Binder design against an AMP-binding enzyme from Staphylococcus pettenkoferi

The target is an AMP-binding enzyme from Staphylococcus pettenkoferi, possibly a single domain of it: MIGGRNVYPSEIEAQALTHPDISEVLVIGETHAQFGQVAVMLYVGERTLTYREFRHFMEDRCARYQIPSKLLRVAEMEYTASGKIARKRMALAYEEGRLKR
The starting binder is a 93-residue minibinder: NLLDLTREELNAVFEREYERIYRLMESVAARANERNRRAILRLWNRLREAFADVVAAYLNDDDDDGEFRQDLIEFYDVAREAEEFLRRVEEEQ

Predicted structure:
């Protein structure tokens, strides 16, 4: 509880969306045996970003521990009937290796 | 020697050290005065940033372990500094 370890996906998503080459973004959690929950950023954009350039972009916008540890460019997001990104479906597809790239 | 270990061995050592230092910080902070609590918070923030750097390097390192190992060295330097400070605070109490 000292210092907190919370990462708020919507805050990070909003910051990442300010990047000129990102048009849609979704931050999900992935369970990793050694690291616990790891933040993965799924994004739609004009090009594949290197992790280094994304990290440099984000360092002025949030604390380094809040920056997602993995990026994955996807062809498109899935949406719910209400018009929001289908977070659960996207996370499941990611976990099962079914995301369209 | 950390430079001689495999990535998996380094990760296991790294994970144990992070959890150990975190527990020490919680224990010491519970009894610390306000000045020392603020110092512990600063060390915690540095440690979790160093931890995040190692995680990112491990997950994004392709053919070159150089960045991962450098980030790991920096993590251990921060962890060592943190542990030395925490033990001094503990002795004061």
């Amino acid at each position: 509880m000292i210092g907190g370890r919370n990462v708020y996906p919507s805050e990070i998503e909003a910051q990442a969306l300010t990047h000129p080459d990102i048009s849609e973004v979704l931050v999900i959690g992935e369970t990793h045996a050694q690291f616990g929950q790891v933040a993965v950023m799924l994004y739609v954009g004009e090009r594949t970003l290197t992790y280094r350039e994304f990290r440099h972009f984000m360092e002025d916008r949030c604390a380094r521990y809040q920056i997602p540890s993995k990026l994955l460019r996807v062809a498109e997001m899935e949406y719910t009937a209400s018009g929001k990104i289908a977070r659960k479906r996207m996370a499941l597809a990611y976990e099962e290796g079914r995301l369209k790239r | 020697n950390l430079l001689d270990l495999t990535r998996e061995e380094l990760n296991a050592v790294f994970e144990r050290e992070y959890e150990r230092i975190y527990r020490l910080m919680e224990s010491v902070a519970a009894r610390a005065n306000e000045r020392n609590r603020r110092a512990i918070l600063r060390l915690w923030n540095r440690l979790r940033e160093a931890f995040a750097d190692v995680v990112a390097a491990y997950l994004n390192d392709d053919d070159d372990d150089g960045e991962f190992r450098q980030d790991l060295i920096e993590f251990y330097d921060v962890a060592r500094e943190a542990e030395e400070f925490l033990r001094r605070v503990e002795e004061e109490q």
Every structure and every outcome described here is computed by a structure prediction model, and none has been tested at the bench.

The first round makes one replacement, D62->E, in a binder loop. Predicted affinity increases relative to the starting design, and the variant becomes the best design so far. The model gives no trustworthy pose for the starting binder, so the old contacts of D62 can't be described. In the new pose, the side chain of E62 hydrogen-bonds to the backbone of the target's Y51 and rests against that residue. Both side chains are acidic, so the extra length of glutamate may be what helps.

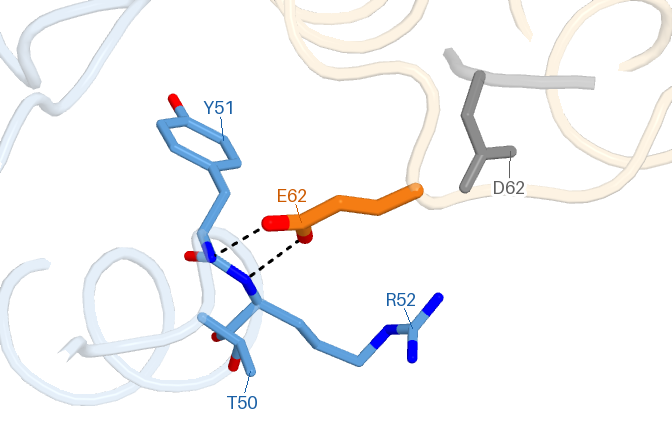
The D62->E replacement beside target residues T50, Y51 and R52, with the old side chain in gray (starting binder laid onto the new pose), the new one in orange and the target in blue. Here and below, any dashes link polar atoms that lie close in one sampled model; the description keeps to bonds found in a majority of the models.

The next round tries N45->Y, on the binder's second helix. The mutant should bind the target less avidly than the best design so far, which therefore stays as it is. N45 has no steady contact with the target beforehand, and with tyrosine in place the model no longer settles on a pose. A bulky ring may be hard to fit here, but without a reliable pose the contacts can't show why.

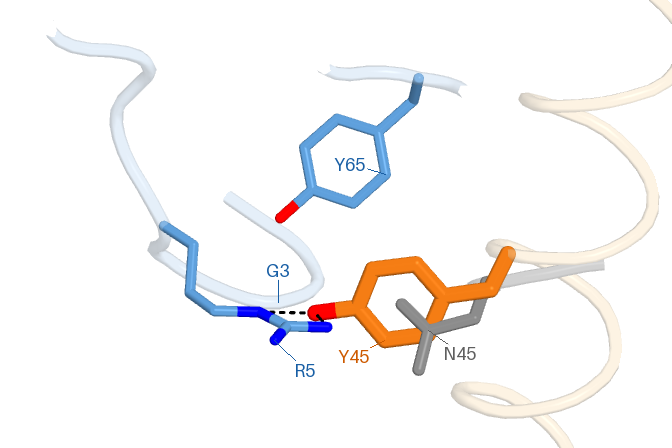
The N45->Y replacement, with target residues G3, R5 and Y65.

Then comes N60->M, in the loop that follows the second helix. Here the call is that binding goes down, and by a wide margin, so the replacement is dropped. In the best design so far, N60 lies against the target's Y51 and its side chain hydrogen-bonds to the backbone of S69. With methionine, the model finds no dependable pose. Methionine is greasy and can't replace the amide's hydrogen bond, which probably accounts for much of the loss.

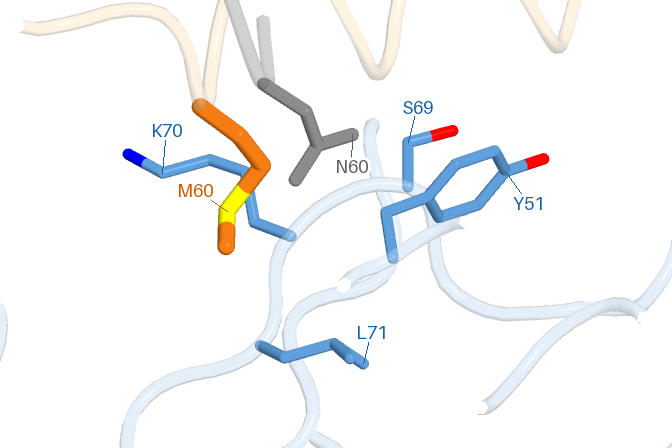
The N60->M replacement, with target residues Y51, S69, K70 and L71.

Two replacements arrive together in the following round: A52->S on the second helix + D63->Y in the loop. When both are applied, contact with the target should strengthen greatly, and the pair is carried forward. Position 52 sits against the target's Y65 before and after. At 63, a salt bridge between aspartate and the target's R52 gives way to a tyrosine lying against Y51 and R52. Elsewhere, the binder's E15 now hydrogen-bonds to the backbone of F35 and packs against its ring, and W44 hydrogen-bonds to the backbone of I2. The broad aromatic surface of Y63 may contribute, but the round can't divide the credit between the two changes.

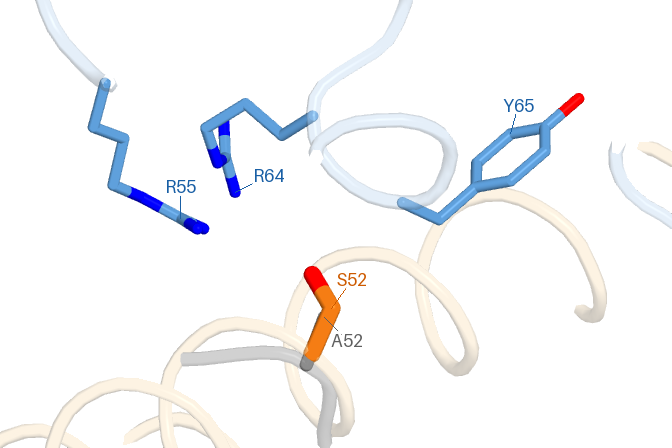
The A52->S replacement, with target residues R55, R64 and Y65.

Position 52 is changed again, this time by S52->Y. Binding-wise, the variant is predicted to be impaired, and serine stays. Tyrosine still contacts the target's Y65, but three contacts disappear around it: W44 with the backbone of I2, E49 with the backbone of R64, and L59 with K70. The likely reading is that the larger side chain pushes its neighbors out of place.

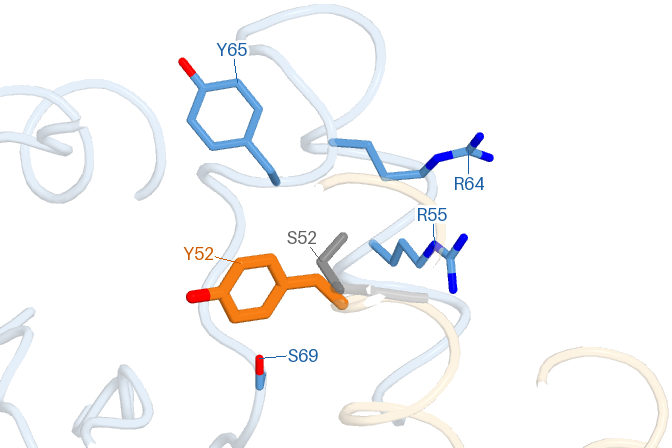
The S52->Y replacement, with target residues R55, R64, Y65 and S69.

Next is R48->K, also on the second helix. Variant R48->K on the binder has a predicted affinity about matched to the best design so far, so it isn't adopted. The arginine hydrogen-bonds to the backbone of the target's G4 and to Y65, and also rests against Y65. Lysine keeps only that last contact, and the hydrogen bonds of E15 to F35 and W44 to I2 go as well. Lysine is also long and positively charged, which may be enough to hold the position.

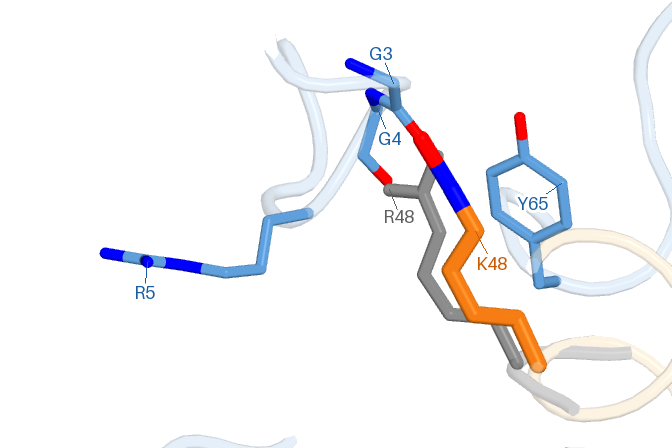
The R48->K replacement, with target residues G3, G4, R5 and Y65.

The following round pairs I40->F, on the second helix, + N60->M. The double mutant should bind the target far less avidly than the best design so far, and neither change is kept. I40 only grazes the target's I2, whereas N60 still has its contact with Y51 and its hydrogen bond to the backbone of S69. No reliable pose comes back. Since N60->M alone already gave a large predicted loss, it may account for this one too, and the effect of I40->F stays unknown.

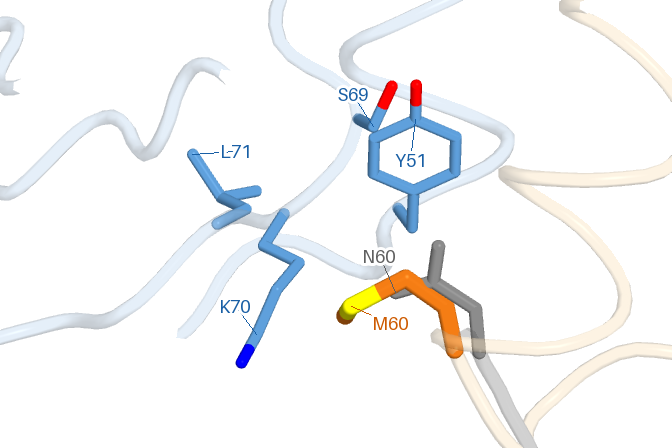
The N60->M replacement, with target residues Y51, S69, K70 and L71.

E49->D shortens an acidic side chain on the second helix. Here the call is that binding goes up, and aspartate joins the best design so far. Both acids hydrogen-bond to the backbone of the target's R64 and Y65 and lie against R64. Yet aspartate gives up the salt bridge with R64 and the packing on Y65, while W44 loses its bond to I2 and R48 its bond to Y65. The one gain is A56 settling against R55. On balance, these contacts don't explain the improvement.

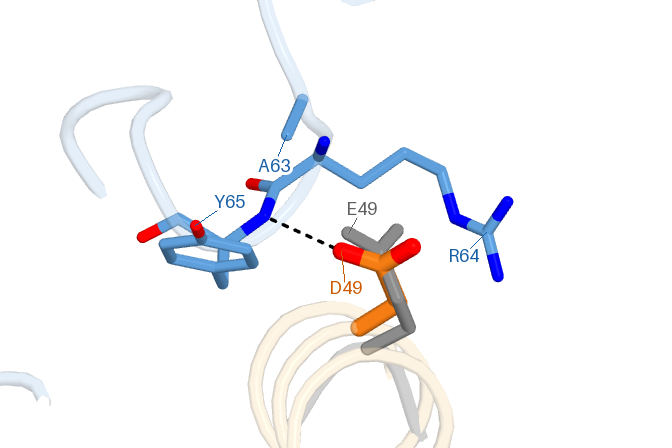
The E49->D replacement, with target residues A63, R64 and Y65.

A12->E puts a charge on the binder's first helix. When it is applied, contact with the target should persist about unchanged, and alanine stays. A12 has no steady contact with the target, and E12 reaches only the fringe of Q34. Such a slight contact would be expected to matter little.

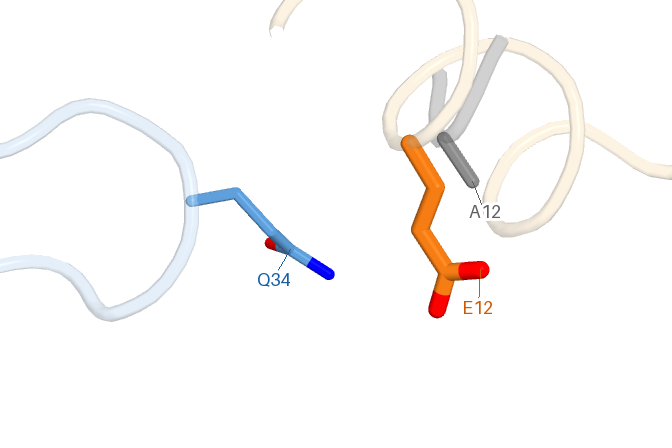
The A12->E replacement, with target residue Q34.

Now two distant positions change at once: F14->N on the first helix + A56->L on the second. Binding-wise, the variant is predicted to be severely impaired, and both changes are discarded. F14 lies against the target's F35, while A56 fits against Y51 and R55. With the pair in place, the model offers no dependable pose. Losing an aromatic ring next to F35 and adding bulk beside Y51 could each do harm, and nothing here separates them.

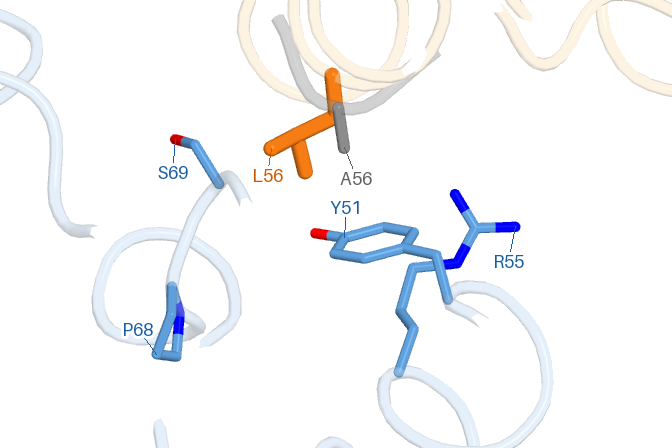
The A56->L replacement, with target residues Y51, R55, P68 and S69.

A50->Y tries a large side chain on the second helix. Variant A50->Y on the binder has a predicted affinity about matched to the best design so far, so it isn't carried forward. Both residues touch the target's R64 only lightly. W44 gains a hydrogen bond to the backbone of G3 but no longer packs against I2. The ring probably finds little to hold on to here.

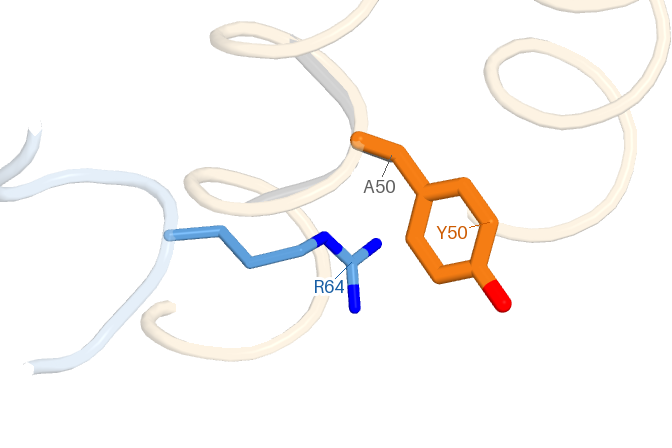
The A50->Y replacement, with target residue R64.

M25->A trims a side chain on the first helix. The mutant should bind the target about as the best design so far does, and methionine stays. M25 packs against the target's I2, and alanine, being much smaller, scarcely reaches it. That contact seems to carry little weight in the prediction.

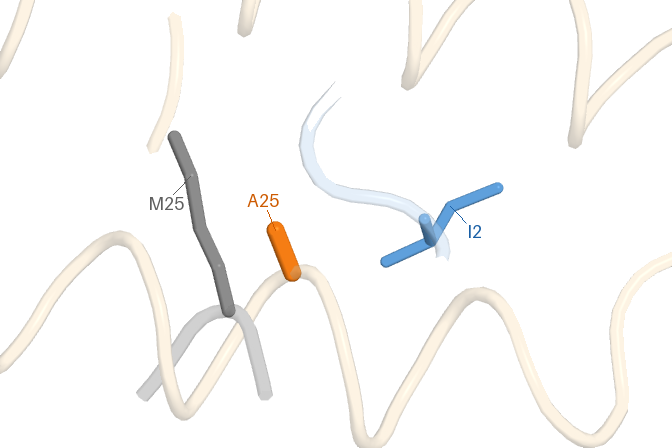
The M25->A replacement, with target residue I2.

L41->I, on the second helix, exchanges two greasy side chains of equal size. Here the call is that binding stays about flat, and leucine is retained. L41 has no steady contact with the target. Isoleucine brushes I2 and G4, and R48 regains its hydrogen bond to Y65. So conservative a change would be expected to shift little.

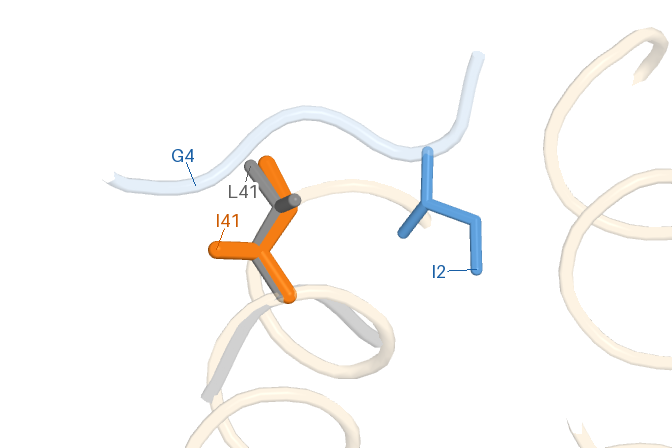
The L41->I replacement, with target residues I2 and G4.

Y63->P returns to the loop. When it is applied, contact with the target should weaken drastically, and tyrosine stays. Y63 rests on the target's Y51 and R52, whereas P63 has no steady contact. M25 also comes away from I2, N45 from Y65, and D49 loses its hydrogen bond to the backbone of R64. New contacts from W44 to the backbone of I2 and from A56 to S69 don't make up for this. Proline has no aromatic ring, which probably explains the lost contacts at 63 itself.

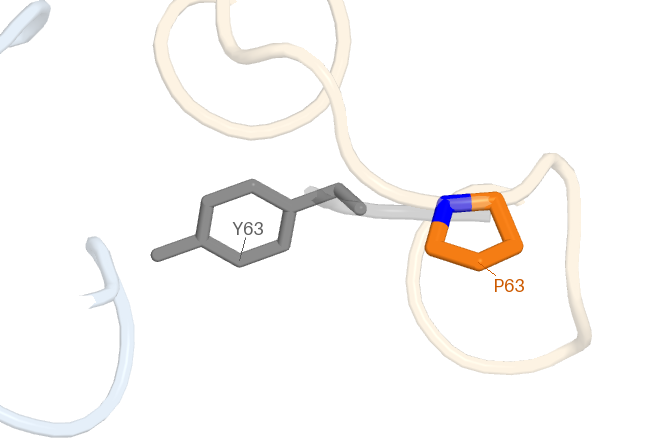
The Y63->P replacement, with the old binder laid onto the new pose and no target residue close enough to be drawn.

E15->L swaps charge for grease on the first helix. Binding-wise, the variant is predicted to be about unchanged, and glutamate stays. E15 sits against the target's Q34, and leucine touches both Q34 and F35. R48 also regains its bond to Y65. The contact at 15 evidently doesn't depend on charge.

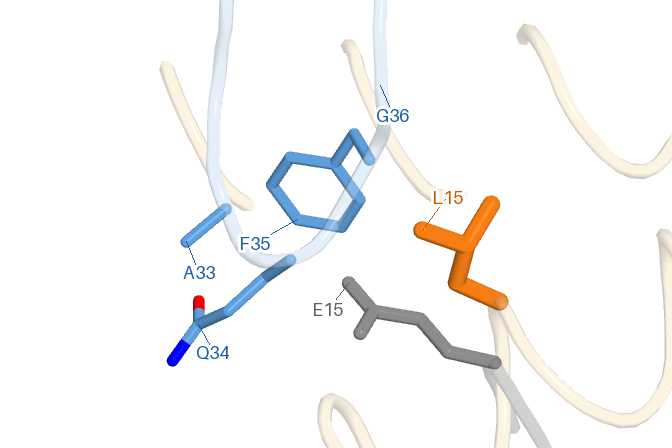
The E15->L replacement, with target residues A33, Q34, F35 and G36.

E62->R reverses the charge in the loop. Variant E62->R on the binder has a far lower predicted affinity than the best design so far, and glutamate stays. E62 lies against the target's T50, Y51 and R52, its side chain hydrogen-bonds to the backbone of Y51 and R52, and its own backbone bonds to R52. Arginine keeps only a glancing touch on R52, and Y63 loses its packing there. Repulsion between two positive charges is a likely cause.

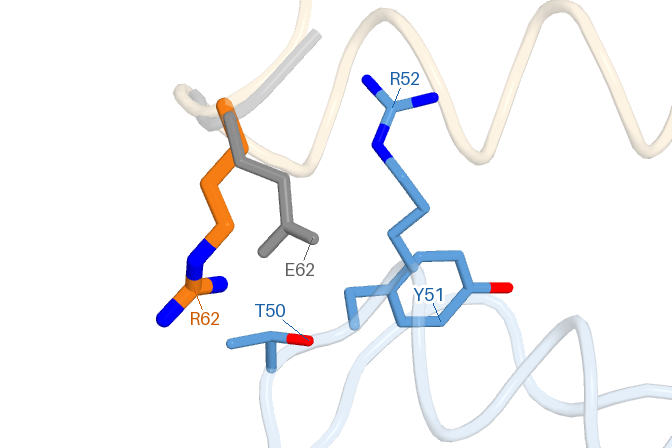
The E62->R replacement, with target residues T50, Y51 and R52.

The next round combines E15->G on the first helix + N45->Y on the second. The double mutant should bind the target about as the best design so far does, and it isn't adopted. G15 keeps only a faint touch on the target's Q34. Y45 retains the contact with Y65 that N45 now makes, adds packing on G4 and hydrogen-bonds to the backbone of R5, while F51 reaches F35. N45->Y alone looked worse in an earlier design, but both the background and the partner differ here, so the reason for the change is open.

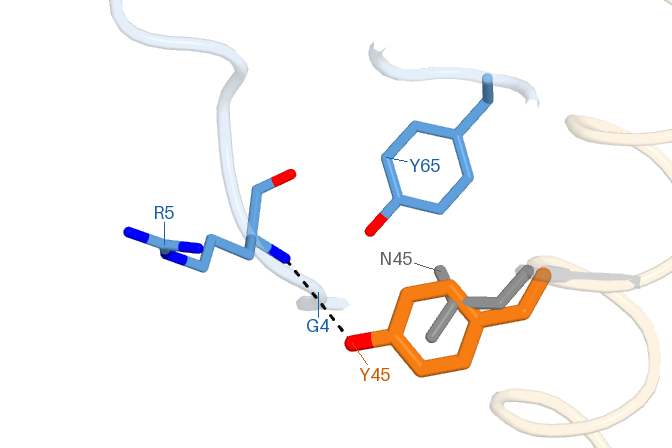
The N45->Y replacement, with target residues G4, R5 and Y65.

E15->D keeps the charge on the first helix but shortens its reach. Here the call is that binding stays about flat, and glutamate remains. Both acids rest against the target's Q34, so little changes at the surface.

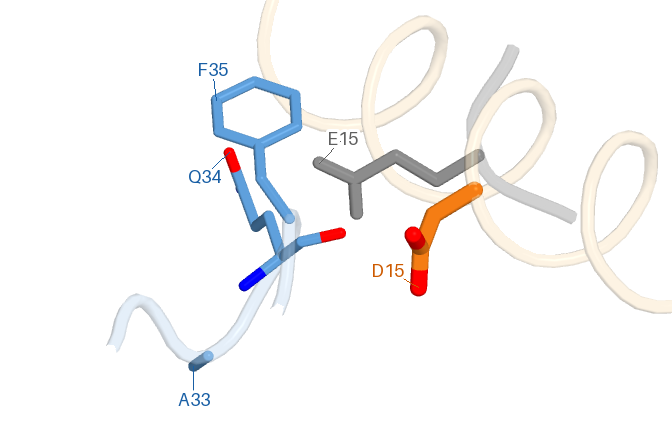
The E15->D replacement, with target residues A33, Q34 and F35.

A50->E places an acid near the target's R64. When it is applied, contact with the target should persist about unchanged, and alanine stays. The light touch on R64 becomes a salt bridge, but the binder's D53 now sits close to the target's E59, which has the same charge. That repulsion may offset the gain.

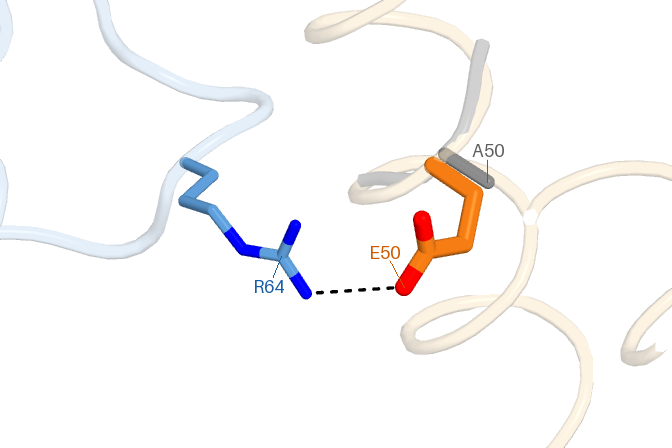
The A50->E replacement, with target residue R64.

The overall best is therefore the design carrying D62->E, A52->S, D63->Y and E49->D, predicted to bind far better than the start: NLLDLTREELNAVFEREYERIYRLMESVAARANERNRRAILRLWNRLRDAFSDVVAAYLNDEYDDGEFRQDLIEFYDVAREAEEFLRRVEEEQ

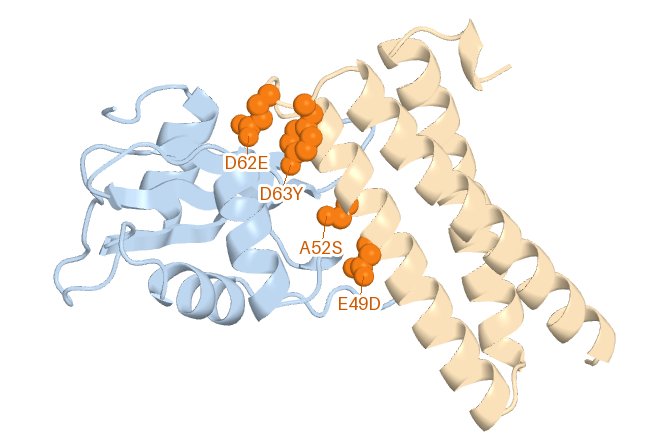
The whole complex, with the target in pale blue, the binder in pale orange and the side chains that differ from the start as orange spheres.

What this target wants, as far as the predictions go, is most clearly seen in the binder's loop at 60 to 63. Position 60 favors asparagine, whose polar side chain reaches the backbone of S69; methionine did badly both times it appeared. Position 62 favors an acid, with glutamate ahead of aspartate, and a positive charge beside R52 is best avoided. Position 63 favors tyrosine against Y51 and R52 over proline, though its advantage over aspartate was seen only together with A52->S.

On the second helix, position 52 favors a small residue: serine beats tyrosine, while serine against alanine was never tested alone. Position 49 favors the shorter acid, for reasons the contacts leave unclear. Position 48 accepts either arginine or lysine against Y65. Tyrosine at 45 is a doubtful choice, worse alone and neutral in a later pairing. D53, which forms salt bridges with R55 and R64, was never varied, but keeping a negative charge there makes chemical sense.

F14, V55, Y58 and L59 gather around the target's F35, so greasy or aromatic side chains look suitable there. The only evidence is the joint loss of F14->N + A56->L, which also leaves added bulk at 56 under suspicion. Positions 12, 15, 25, 41 and 50 tolerated the replacements tried, so they are weaker places to look for gains. The predictions favor protecting the loop and its polar contacts first, and judging a new contact by the neighbors it disturbs.